Client: The target is a DUF488 domain-containing protein from Pseudomonadota.

Target sequence: MKTSSLRTYKGPGRIVISRSTRGISPAGYRVFKTLAPGDYFRTATKEEYTKLFTAQLDALDPVEIWEKLHDLAGGVEPVLLCYEVPPFTEENWCHRRMVADWFQKELGHNVDEL

Starting minibinder: QNPRIDVREVREKLRPLLARNEERYRRLLREAAEEHADGDRRGLRRAERRIGRDFVRRTRNGARFVIRQARLAAQ

Consultant: Every structure and outcome here is a computed prediction, untested by experiment.

Client: In the first step, is binding impaired by R57K and R58Y?

Consultant: Yes, predicted binding is severely impaired. On the binder's second helix, R57 forms a salt bridge with target E64, while R58 hydrogen-bonds to the backbone of target D58, A59 and L60 and rests against D61. The variant has no reliable placement, perhaps because tyrosine cannot reproduce arginine's fan of hydrogen-bond donors. The start remains the running best.

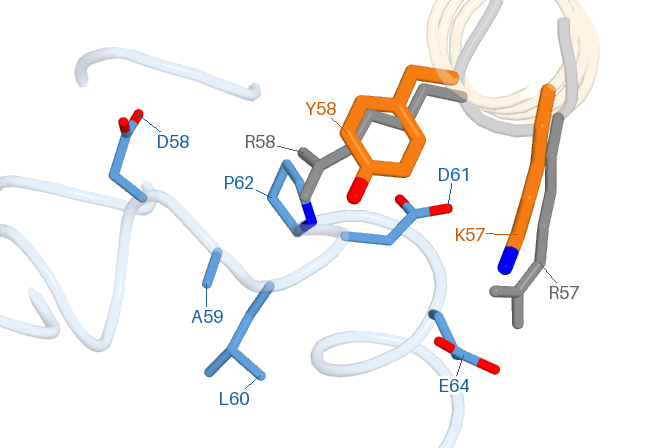
R58Y and R57K near target D58, D61 and E64, with old side chains gray, new ones orange and target residues blue. Dashes in these pictures mark polar contacts in a single prediction; only those that persist from model to model count as bonds in the text.

Client: How does binding shift, if at all, with R20M and R27G?

Consultant: It is predicted to shift far downward. These first-helix arginines pair with target E106 and D58 respectively, and R20 also hydrogen-bonds to target backbone. Methionine only grazes target Q104 and K105, and glycine makes no lasting contact. The binder moves, with R57 and R58 now pairing with target E106.

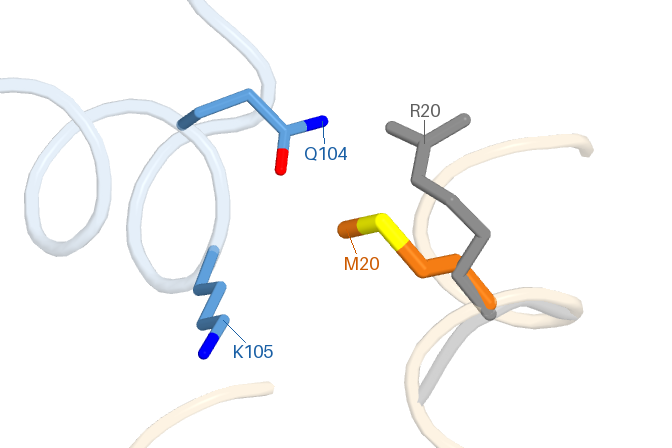
R20M near target Q104 and K105, with the old binder overlaid on the new pose.

Client: Do R27L and N61L reduce the binder's hold?

Consultant: Yes, the predicted hold is greatly reduced, with no dependable pose. Binder N61 normally hydrogen-bonds to target D61 and lies against V63. Leucine can supply neither that bond nor R27's salt bridge.

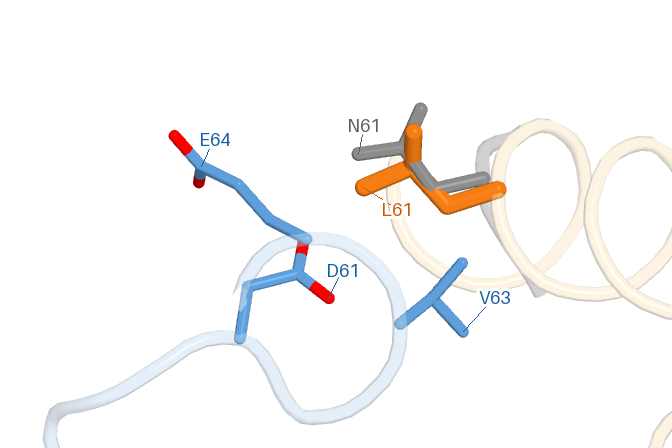
N61L near target D61, V63 and E64.

Client: Would E23R and G52F make binding worse or better?

Consultant: Neither, by prediction. These positions, one on each binder helix, make no steady target contact before or after. The start is still the running best.

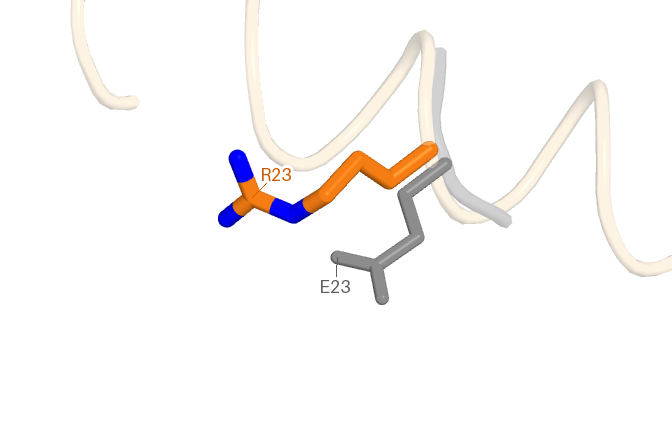
E23R, with no target residue close enough to draw.

Client: Could L17I, L28K and R71I cost the binder some grip?

Consultant: No, the predicted grip tightens, and this becomes the running best. On the first helix, K28 gains a salt bridge to target D58 where leucine had no lasting contact. Binder position 17 still brushes target E106, and 71 stays clear. The new charge pair is a plausible cause, though this step doesn't isolate it.

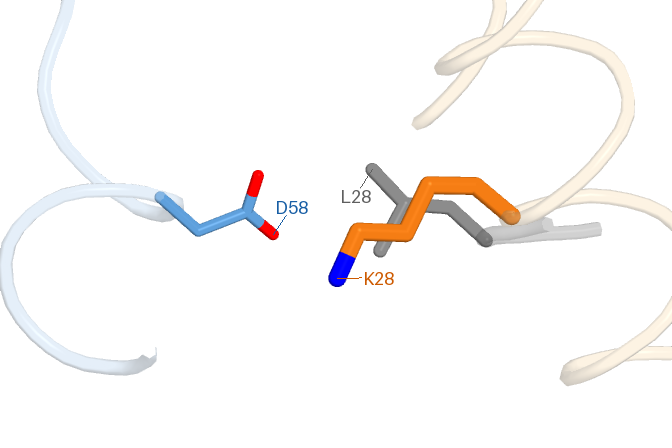
L28K near target D58.

Client: Is binding impaired by R58E and F65V?

Consultant: Yes, heavily, in the prediction, and no convincing pose emerges. Glutamate puts negative charge where binder R58 meets backbone oxygens and the acidic target D61. Second-helix F65 covers target V63, W66, L107 and H109, a largely nonpolar patch that valine is probably too small to span.

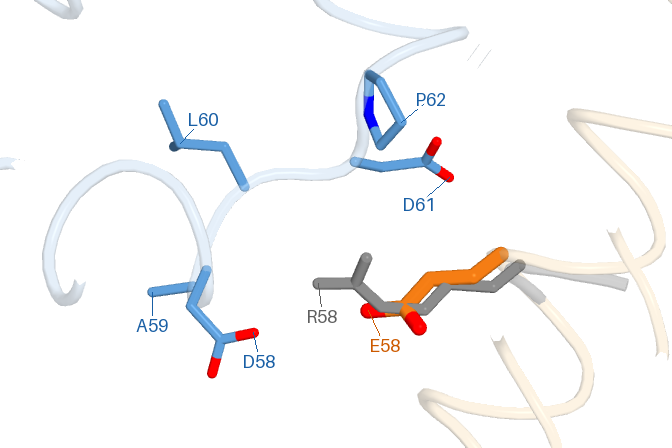
R58E near target D58 through P62, with the variant overlaid on the earlier pose.

Client: Which way does binding shift with I17T and R20L?

Consultant: Sharply downward, as modelled. Binder I17's light touch on target E106 disappears, along with R20's salt bridge to it and hydrogen bond to the K105 backbone. The binder sits differently, which suggests this end of the site helps orient it.

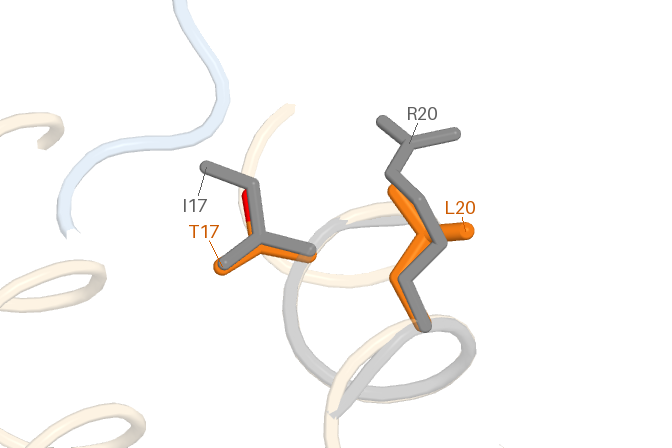
R20L and I17T, with the old binder overlaid on the new pose and no target residue close enough to draw.

Client: Do I17L, R27Q and F65N weaken the hold?

Consultant: Yes, the computed hold is far weaker, with no trustworthy pose. I17L merely restores the starting residue, so the likelier causes are the lost charge facing target D58 and a small polar amide replacing the ring on the nonpolar patch.

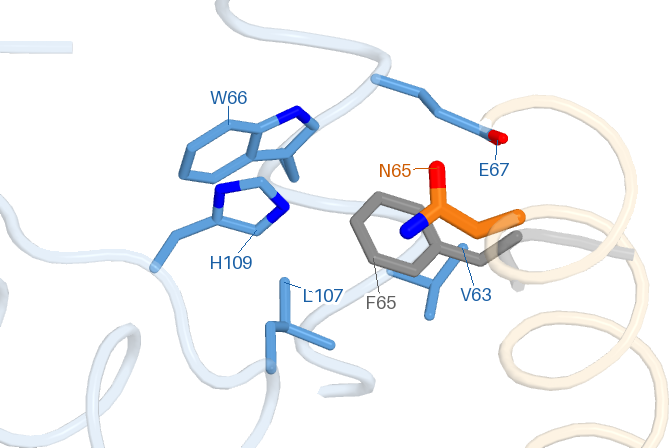
F65N near target V63, W66, L107 and H109, with the variant overlaid on the earlier pose.

Client: Would R57A, R58P and N61M be worse or better for binding?

Consultant: Much worse, by prediction, and the binder's placement is uncertain. In the running best, R57 only skims the target, but R58 bonds to its backbone and N61 to its D61 and E64. Proline and methionine cannot replace those bonds, and proline may also kink the helix.

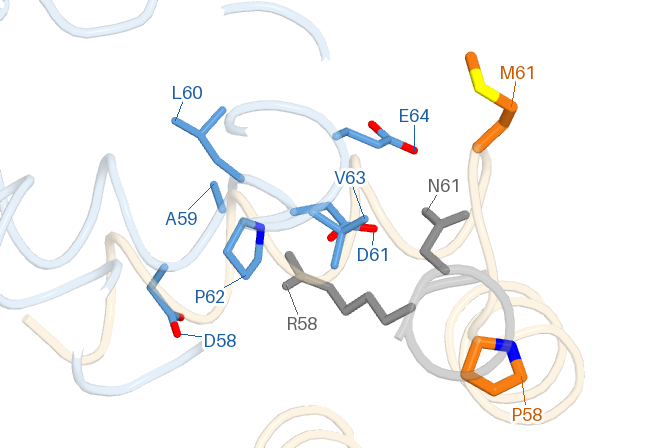
R58P and N61M near target D58 through E64, with the variant overlaid on the earlier pose.

Client: Could D40G and E48R loosen the grip?

Consultant: No, the predicted grip tightens, giving a new running best. Neither binder position, 40 in the loop or 48 on the second helix, steadily touches the target before or after, so contacts don't explain it. A more positive binder might suit this acidic site.

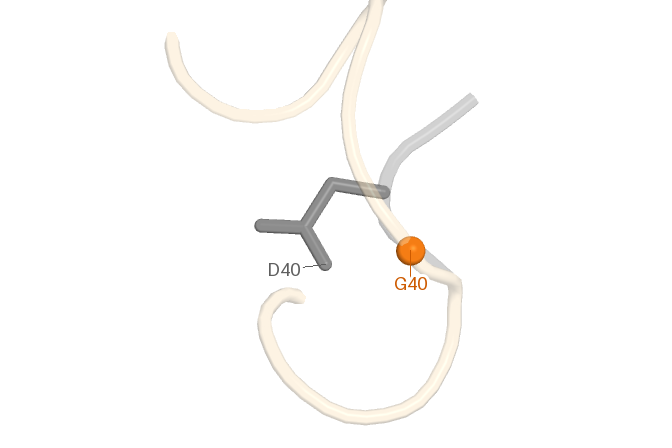
D40G, with no target residue close enough to draw.

Client: Is binding impaired by G62L and A63F?

Consultant: Not at all; predicted binding is enhanced, and both second-helix substitutions join the running best. Binder G62 only grazes target V63, whereas leucine also brushes E106 and L107. Binder F63 makes no steady target contact, but I17 now nestles against target E106 and L107. The added bulk may settle the helices, though neither substitution can be credited alone.

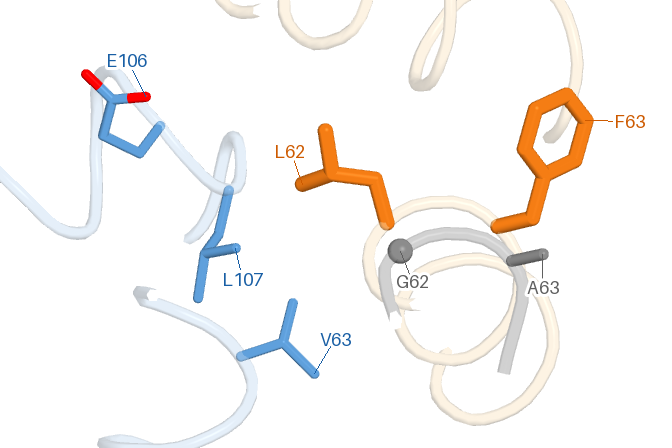
G62L and A63F near target V63, E106 and L107.

Client: How does binding shift with R58N and N61L?

Consultant: Steeply downward in the prediction, leaving no credible pose. Asparagine can donate hydrogen bonds, but is probably too short to reach the target's A59 and L60 backbone as arginine does. Leucine gives up the bond to target D61.

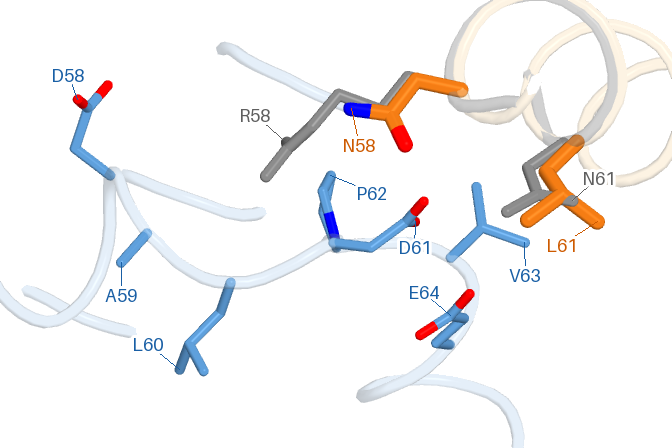
R58N and N61L near target D58 through E64, with the variant overlaid on the earlier pose.

Client: Do R27N, R58Y and F65V reduce the hold?

Consultant: Yes, the modelled hold drops greatly, and the pose is unresolved. The substitutions remove a charge facing target D58, the arginine bonded to the target's backbone and the ring against W66, so the blame can't be divided.

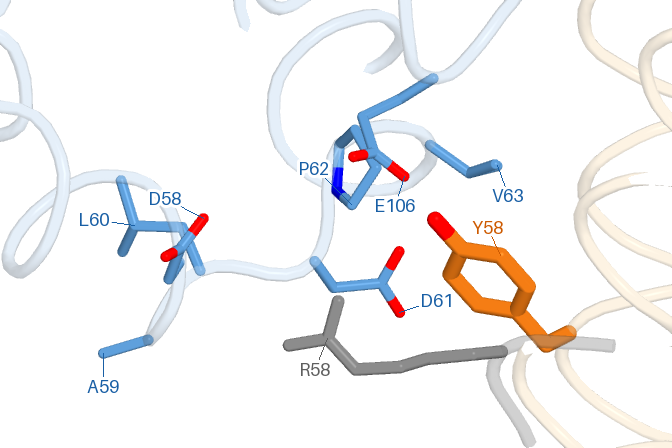
R58Y near target D58, A59, L60 and D61.

Client: Would R57H, R58V and F65D make binding worse or better?

Consultant: Far worse, as computed, with no reliable placement. Binder R57 has little contact to lose. Valine, however, cannot make R58's hydrogen bonds, and aspartate brings charge to the nonpolar patch, where burying it would be costly.

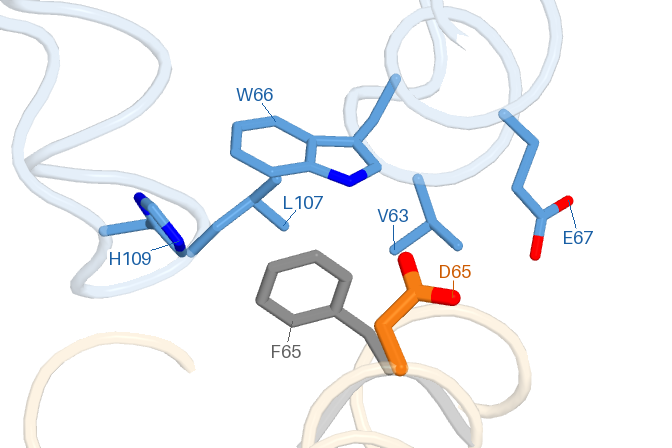
F65D near target V63, W66, E67 and L107, with the variant overlaid on the earlier pose.

Client: Could R24M and R27S cost some grip?

Consultant: Yes, the predicted grip loosens, plainly but not drastically. First-helix R24 engages both the backbone and side chain of target D58, while methionine only skims D58 and E106. Serine loses R27's salt bridge, and binder K28's goes too, suggesting these basic residues work as a cluster.

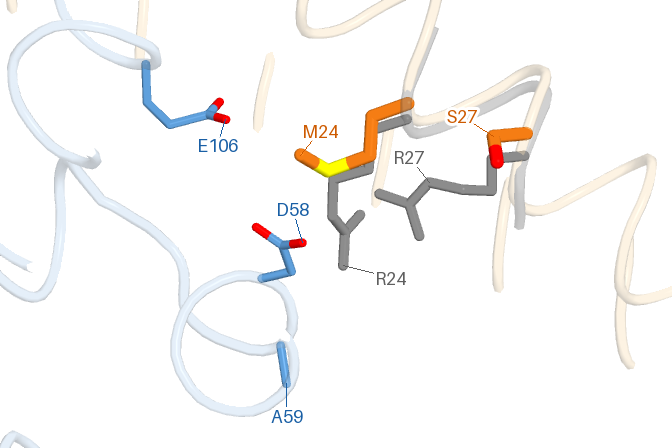
R24M and R27S near target D58, A59 and E106.

Client: Is binding impaired by I17Q, R20H and R27K?

Consultant: Yes, predicted binding is badly impaired. Binder Q17 and H20 keep their predecessors' packing, but histidine offers target E106 a hydrogen bond in place of a salt bridge. K27 loses target D58 despite staying positive, and binder R58 loses its bond to target A59. Charge alone may not suffice at 27.

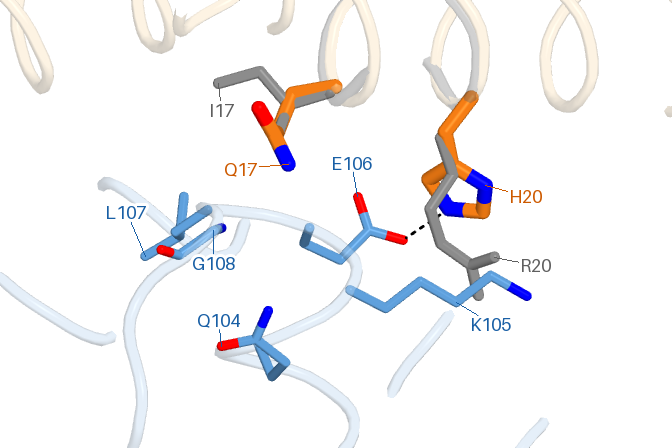
I17Q and R20H near target K105, E106 and L107.

Client: Which way does binding shift with R20E and Q69I?

Consultant: Far downward, in the prediction, with no dependable pose. Second-helix Q69 only brushes target W66 and H109. The likelier cause is glutamate at binder position 20, which would repel target E106 where arginine pairs with it.

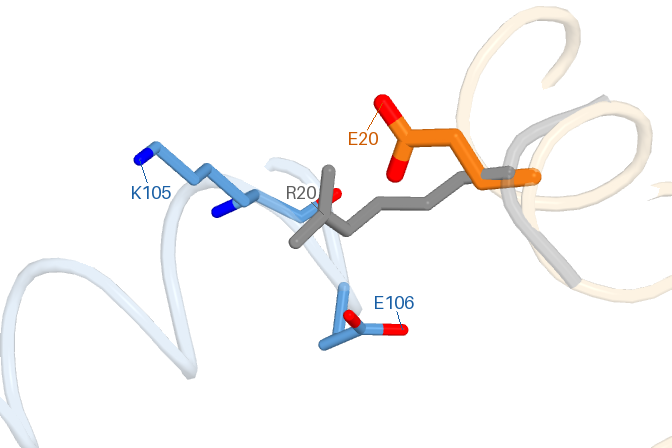
R20E near target K105 and E106, with the variant overlaid on the earlier pose.

Client: Which design is best overall?

Consultant: The one from the G62L and A63F step, which also carries L17I, L28K, D40G, E48R and R71I. Its interface is confidently modelled, and its predicted binding is far better than the start's.

Final sequence: QNPRIDVREVREKLRPILARNEERYRRKLREAAEEHADGGRRGLRRARRRIGRDFVRRTRNLFRFVIRQAILAAQ

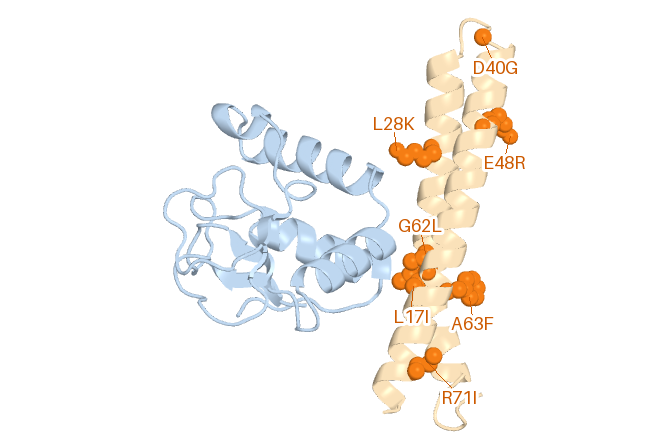
The final complex, target pale blue and binder pale orange, with side chains that differ from the start as orange spheres.

Client: What does this target want from a binder?

Consultant: The predictions favor basic side chains around its acidic residues: binder R20 at target E106, binder R24, R27 and K28 at target D58, and binder R64 at target E67, though 64 is never varied. They favor arginine at binder position 58 to reach the target's A59 and L60 backbone, and asparagine at 61 to bond with target D61. Nonpolar contact comes from the binder's aromatic F65 on target V63, W66, L107 and H109, with binder I17 alongside on E106 and L107.

Because substitutions come in groups, each position's importance is an inference. Still, the predictions argue against neutralizing or reversing those charges, replacing R58, making position 61 nonpolar, or putting a small or polar residue at 65. Every predicted gain keeps these central contacts and changes residues at their edge or away from the interface.